# Fitting a nanobody to the helices of an anti-anti-sigma factor

A helical surface that mixes greasy side chains with charged ones poses a chemical problem: a binder has to cover the hydrocarbon without stranding polar groups away from water. The site here, on an anti-anti-sigma regulatory factor from Actinomadura, was such a surface, and the binder was a nanobody. Nothing was measured in the laboratory, so all structures and outcomes are computed predictions.

Target: MRTPFTTPSGISVKFSPRQTVLRLPAVFGLANYDDLRDCSRRLLDDGTPAMVLDLTGCEYCDPSTMEAILRLHIHVSEVDTPLSLRLPASGTVPRVCATTGVSRVVPVEETGADGPPTHLHGRFRR

Starting nanobody: QVQLVESGGGLVQTGDSLRLSCAASGRTDSINLMGWFRQAPGKERELVAAILKVFSFTYYADFAKGRFTISRDNAKNMLYLRMSSLKPEDTAVYYCAAKENVMGAGVFKNIDYWGQGTQVTVSS

Modelled complex:
């Protein structure tokens, strides 16, 4: 089990047997982009069964945030690692994800995060 | 059913530029990703560049960054790849690709539609 850490730009990384969670700081923008990219690539190289990008603490985002999410999604998909978004219940972040269409590309965790994933493996489910 | 037809390939010299075109027809309203792949002799087909419908997001393979530009004209149902500073290692058959479902893992896997390909040959 790896020790949790925080990147220089404030991204909090926590490990569990099932997933690695990257929590974005309250303000995420262009200055944090390279840090997220580099950190996530390193984590994927080390191996993780799944990745969660946690935006529940994010108060402000800009178009660069949406680009960073899409780029991360592409990178994790190329190594067959599932990625999901954890969004705040309300506010600008979930609205921008919906209006830009990002939430139609990157799976979003169900509210509460205590239920089964919406995208279960196994083709027989509805 | 979507049909893809590439054009614009040919023989060029190192350092030249070339623009590939892909005409899409049929039921294109369901396409969420279009892109260019290439296959050199003896190698596997590889991604060159892609554009997603969402946010008009563009993605480039590392070898293409700074030299290639993908773009789309939605009114004409055309996809373009402008290639500059061409090198002999860019010699390949270039394929237009389209995909309907981009949700979840495998964004560039399980492509739904392929063109016939257009040959690009770069001589020294």
């Amino acid at each position: 089990m790896r020790t949790p850490f925080t990147t220089p730009s404030g991204i909090s990384v926590k490990f569990s047997p099932r997933q690695t969670v990257l929590r974005l700081p309250a303000v995420f923008g262009l200055a944090n982009y390279d840090d997220l990219r580099d950190c996530s690539r390193r984590l994927l190289d080390d191996g993780t069964p799944a990745m969660v990008l946690d935006l529940t603490g994010c108060e402000y985002c800009d178009p660069s945030t949406m680009e960073a999410i899409l780029r991360l999604h592409i990178h994790v998909s190329e190594v067959d690692t599932p990625l999901s978004l954890r969004l705040p219940a309300s506010g600008t972040v979930p609205r921008v994800c919906a209006t830009t269409g990002v939430s139609r590309v990157v799976p979003v965790e169900e509210t509460g995060a205590d239920g089964p994933p919406t995208h279960l493996h196994g083709r027989f489910r509805r | 059913q979507v049909q893809l037809v590439e054009s614009g390939g040919g023989l060029v010299q190192t350092g030249d530029s070339l623009r590939l075109s892909c005409a899409a027809s049929g039921r294109t309203d369901s396409i969420n990703l279009m892109g260019w792949f290439r296959q050199a002799p003896g190698k596997e087909r590889e991604l060159v560049a892609a554009i997603l419908k969402v946010f008009s997001f563009t993605y480039y393979a590392d070898f293409a960054k700074g030299r290639f530009t993908i773009s789309r004209d939605n009114a004409k149902n055309m996809l373009y790849l402008r290639m500059s500073s061409l090198k002999p290692e860019d010699t390949a058959v270039y394929y237009c690709a389209a995909k309907e479902n981009v949700m979840g893992a495998g964004v560039f896997k399980n492509i739904d539609y392929w063109g016939q390909g257009t040959q690009v040959t770069v001589s020294s």

Residues are numbered sequentially along each chain, without an antibody numbering scheme.

In the starting model, the nanobody's CDR2 loop laid Val54, Phe55, Phe57 and Tyr59 over a patch that included the target's Leu70, Ile74 and Thr100. Its CDR3 loop reached from the target's Arg104 and Val105 across His73 and Ser77 to Asp80. Each round tested one swap in the nanobody against the parent, the best design up to that point.

## Round 1: Phe108Ser

Phe108Ser was predicted to be severely damaging. The CDR3 phenylalanine had rested against the target's Ile74 and Glu78, and with serine there the complex could not be modelled with confidence. A small hydroxyl side chain probably could not replace the ring's broad nonpolar surface.

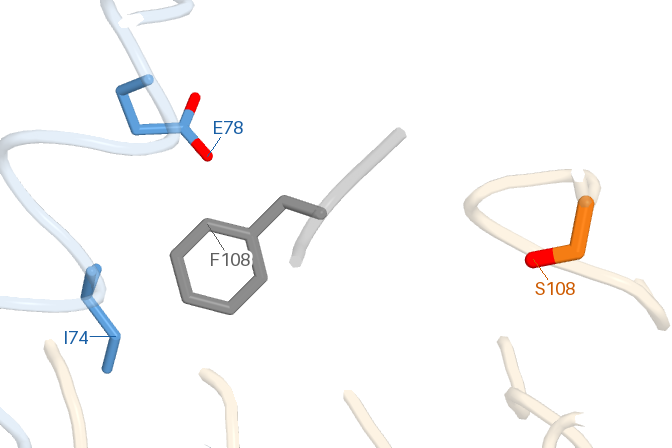
Phe108Ser laid onto the parent's pose, with the old side chain in gray, the new one in orange and the target's Ile74 and Glu78 in blue. Here and below, any dashes link polar atoms that lie close in one sampled model; the text goes by what most predictions agree on, which may be fewer bonds.

## Round 2: Ala105His

Ala105His was predicted to be neutral, and the parent stayed. Alanine and histidine both packed against the target's Ser77, so this CDR3 position apparently had room for a ring but gained nothing from it.

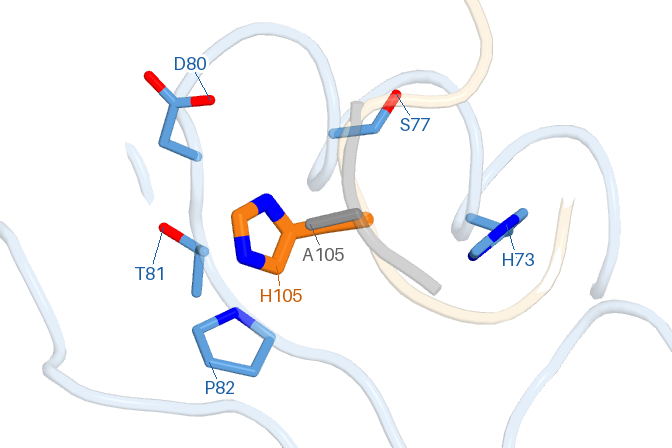
Ala105His near the target's His73, Ser77 and Asp80.

## Round 3: Phe108Pro

Phe108Pro ranked far lower than the parent. The packing on the target's Ile74 and Glu78 gave way to an uncertain pose. Proline is nonpolar, but it has little reach and restricts the backbone, either of which could have hurt.

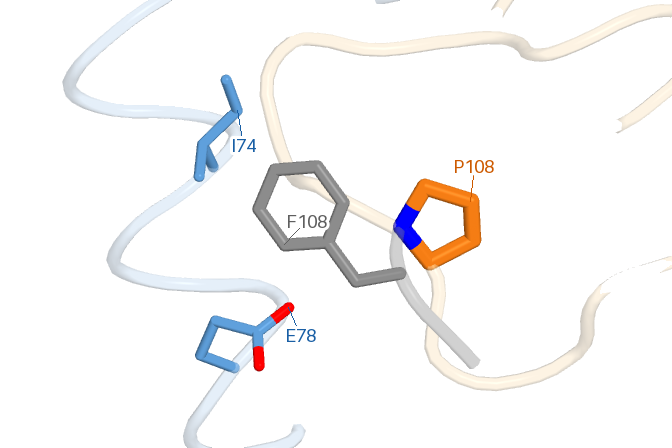
Phe108Pro overlaid on the parent's pose beside the target's Ile74 and Glu78.

## Round 4: Phe108Lys

Phe108Lys came out far behind in the prediction. Lysine could in principle have paired with the target's Glu78, yet no reliable pose emerged. Together with serine and proline, it suggested that the position needed a bulky hydrophobic face against the target's Ile74.

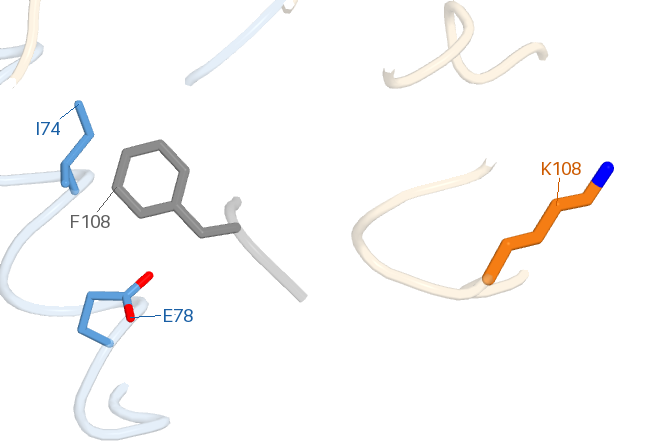
Phe108Lys placed on the parent's pose, with the target's Ile74 and Glu78.

## Round 5: Lys109Arg

Lys109Arg was predicted to be beneficial and became the new parent. This CDR3 lysine had formed a salt bridge with the target's Asp80. Arginine kept it and also engaged Glu78, plausibly because its wide guanidinium group can donate hydrogen bonds in several directions.

Other contacts shifted too. The nanobody's Gly104 lost its backbone hydrogen bonds to the target's His73 and Val105, while the backbones of the nanobody's Val102 and Gly106 bonded to His73 and Ser77, respectively. Phe55 in CDR2 gained packing on the target's Met66. The benefit may therefore have extended beyond the new salt bridge.

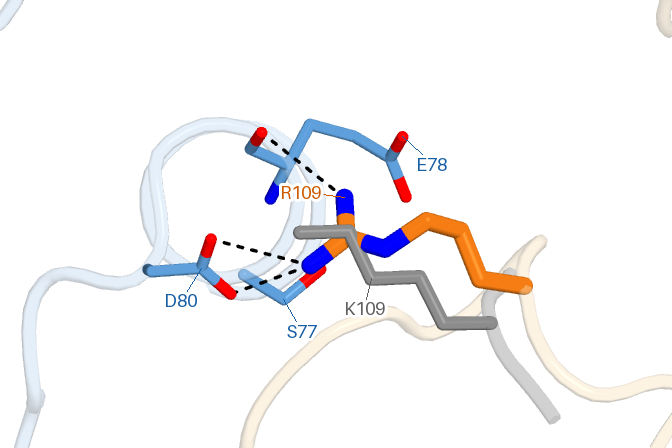
Lys109Arg with the target's Ser77, Glu78 and Asp80.

## Round 6: Val102Trp

Val102Trp, in CDR3, was inferior by the score. Tryptophan still packed on the target's Val105, as valine had, but the backbone hydrogen bond to His73 disappeared. The nanobody's Met103 also lost its packing on the target's Arg104 and Val105, and its Phe55 left Pro63. The large indole may have displaced the loop.

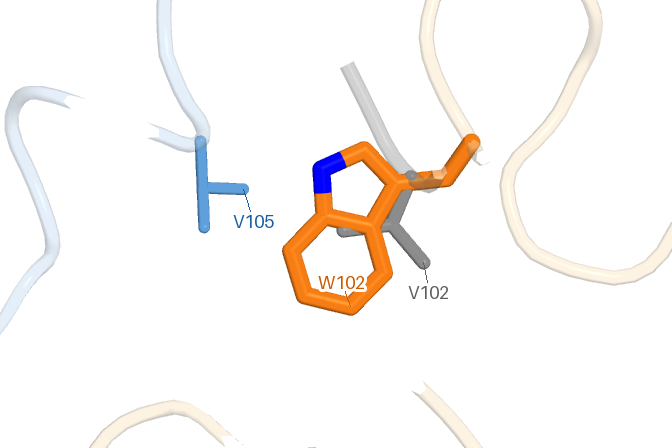
Val102Trp against the target's Val105.

## Round 7: Gly106Glu

Gly106Glu was predicted to be strongly deleterious. The CDR3 glycine had made a backbone-to-backbone hydrogen bond with the target's Ser77, whereas the variant had no dependable pose. Such a close approach may leave little room for a side chain, particularly an acidic one near the target's Glu78.

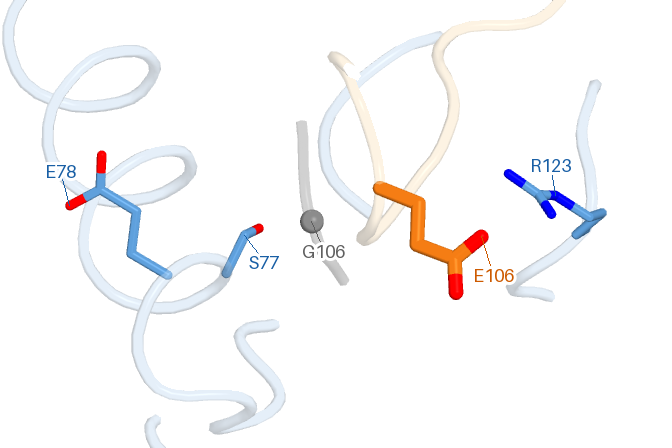
Gly106Glu with the target's Ser77, Glu78 and Arg123.

## Round 8: Val102Gln

Val102Gln ranked lower than the parent. Glutamine gave up both the packing on the target's Val105 and the backbone bond to His73, and only grazed Arg104. The nanobody's Met103 lost its packing on that arginine as well. As with tryptophan, the loop seemed less well seated.

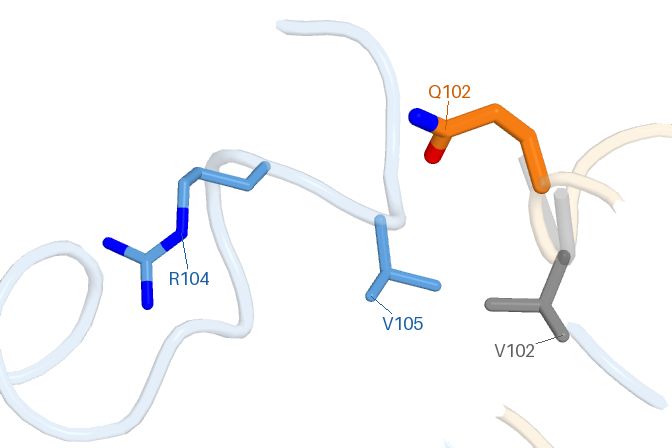
Val102Gln near the target's Arg104 and Val105.

## Round 9: Val54Leu

Val54Leu came out behind in the prediction. At this CDR2 position, leucine touched the same target residues as valine: Leu70, Gly101, Val102 and Val105. Elsewhere, the nanobody's Phe55 traded the target's Pro63 for Val102, and its Phe108 lost a backbone hydrogen bond to Glu78. The extra carbon may have nudged the whole binder out of position.

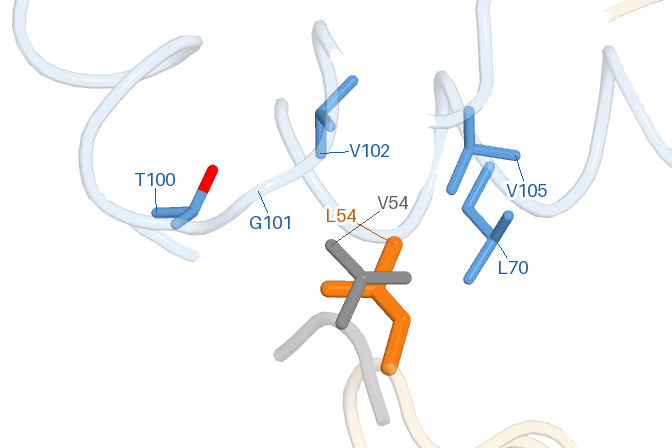
Val54Leu among the target's Leu70, Gly101, Val102 and Val105.

## Round 10: Met103Arg

Met103Arg was superior by the score and was carried forward. The CDR3 methionine had packed on the target's Arg104, Val105 and Pro107. Arginine stayed against Val105 and added a hydrogen bond to the backbone of Arg104. Its hydrocarbon stem presumably did part of methionine's job, while its tip supplied a donor that methionine lacks.

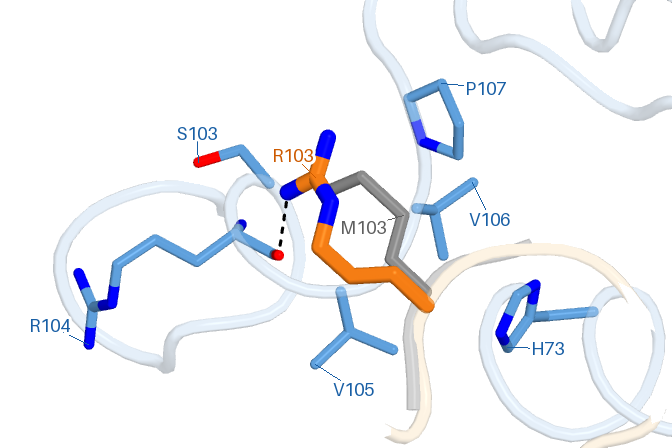
Met103Arg alongside the target's Ser103, Arg104, Val105 and Pro107.

## Round 11: Val102Ile

Val102Ile was predicted to be tolerated, with no clear gain, so valine remained. Isoleucine, branched close to the backbone like valine, preserved both the hydrogen bond to the target's His73 and the packing on Val105.

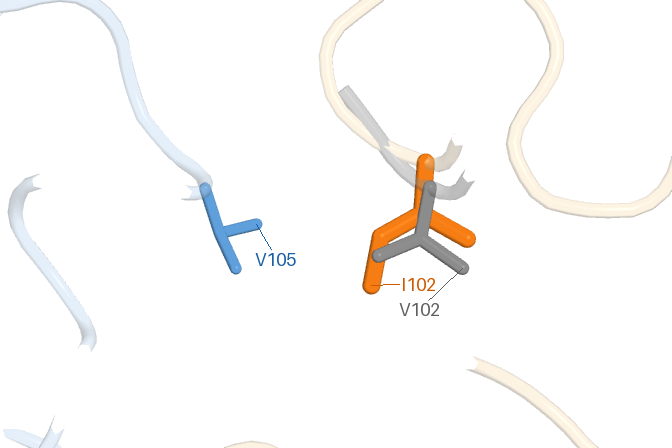
Val102Ile next to the target's Val105.

## Round 12: Phe55Met

Phe55Met was predicted to be advantageous and joined the parent. The CDR2 phenylalanine had covered the target's Pro63, Met66, Leu70 and Thr100, and methionine kept all but Pro63. A flexible nonpolar chain may have fitted this patch better than a rigid ring, though the contacts alone did not explain the gain.

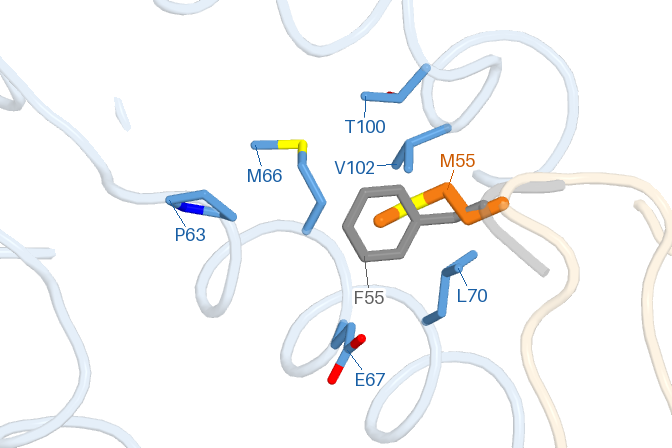
Phe55Met with the target's Pro63, Met66, Leu70 and Thr100.

## Round 13: Met55Asn

Met55Asn ranked far lower. Where methionine had packed on the target's Met66, Leu70 and Thr100, asparagine merely brushed those residues and Glu67. The short, polar amide was probably a poor cover for a surface that had accepted phenylalanine and methionine.

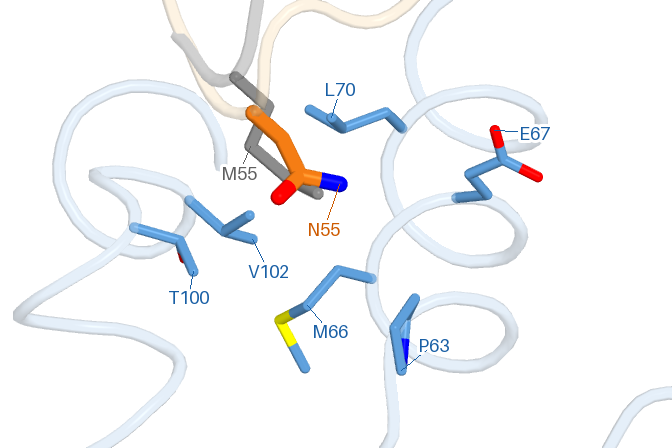
Met55Asn facing the target's Met66, Glu67, Leu70 and Thr100.

## Round 14: Val102Asp

Val102Asp was predicted to be neutral and was not adopted. Aspartate kept the backbone bond to the target's His73 and exchanged packing on Val105 for a salt bridge with Arg104. The nanobody's Ala105 gained contact with the target's Asp80, while its Arg109 lost a hydrogen bond to the Ser77 backbone.

These changes apparently balanced. Across the swaps at position 102, retaining the His73 bond tracked the outcome better than hydrophobicity did.

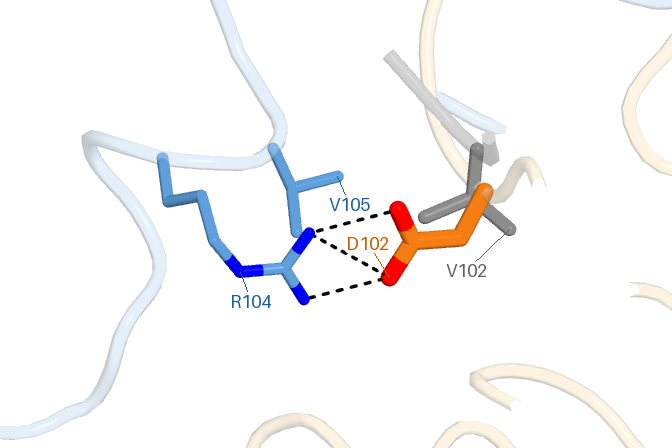
Val102Asp beside the target's Arg104 and Val105.

## Round 15: Arg109Gly

Arg109Gly was predicted to be damaging. In this parent, arginine formed a salt bridge with the target's Asp80 and hydrogen bonds to the backbone of Ser77 and Glu78. Glycine made no lasting contact, consistent with the long basic side chain having anchored this end of CDR3.

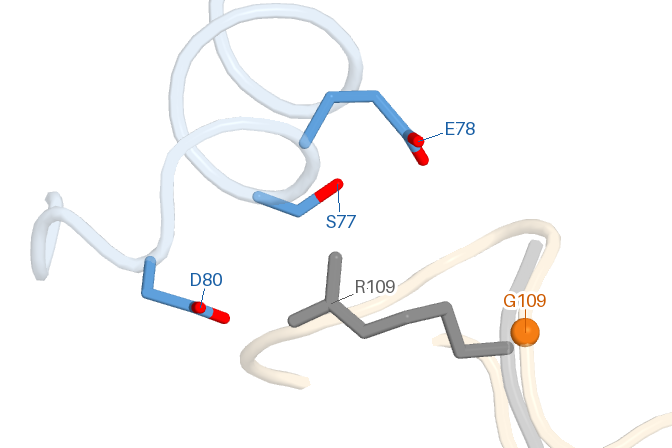
Arg109Gly with the target's Ser77, Glu78 and Asp80.

## Round 16: Tyr59Phe

Tyr59Phe ranked about level with the parent, which kept its tyrosine. Both rings packed on the target's Ile74, and phenylalanine also touched His75. The hydroxyl of this CDR2 residue seemed to contribute little.

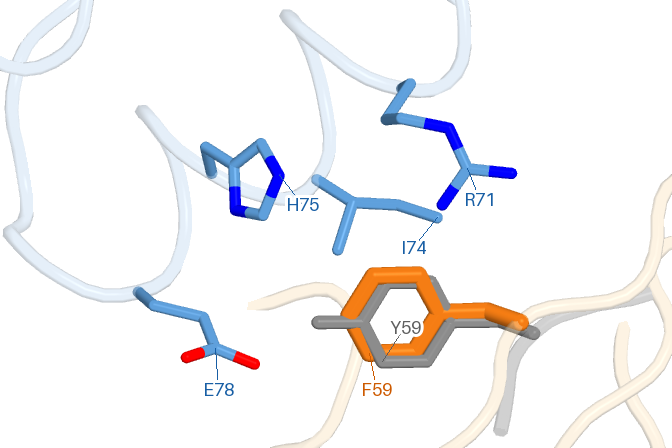
Tyr59Phe near the target's Ile74 and His75.

## The resulting design

The best design carried Phe55Met/Met103Arg/Lys109Arg. It ranked far higher than the starting nanobody, and its interface was predicted with confidence.

Final nanobody: QVQLVESGGGLVQTGDSLRLSCAASGRTDSINLMGWFRQAPGKERELVAAILKVMSFTYYADFAKGRFTISRDNAKNMLYLRMSSLKPEDTAVYYCAAKENVRGAGVFRNIDYWGQGTQVTVSS

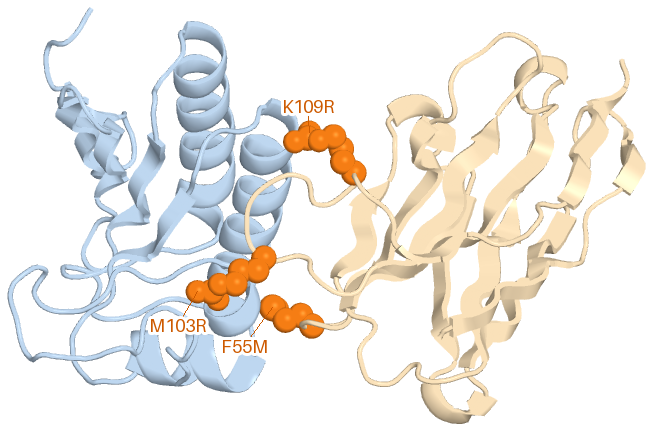
The final complex, with the target in pale blue, the nanobody in pale orange and the side chains that differ from the start as orange spheres.

## What this target wants

The predictions favored nonpolar cover for the target's Met66, Leu70 and Ile74. On the nanobody, that meant valine over leucine at 54, methionine over phenylalanine at 55, either tyrosine or phenylalanine at 59, and phenylalanine at 108. Its Phe57 and Val107 also packed on this helix but were never varied.

At the polar edges, the models preferred arginine at nanobody position 103, bonding to the target's backbone around Arg104, and at 109, pairing with Asp80. They also favored keeping the CDR3 backbone close to the target's His73 and Ser77, with valine, isoleucine or aspartate at 102 and glycine at 106.

The costliest predicted swaps, and the first to avoid, were replacing the nanobody's Phe108 with serine, proline or lysine, putting asparagine at 55 and putting glutamate at 106. Tryptophan or glutamine at 102 and glycine at 109 carried smaller but clear predicted penalties.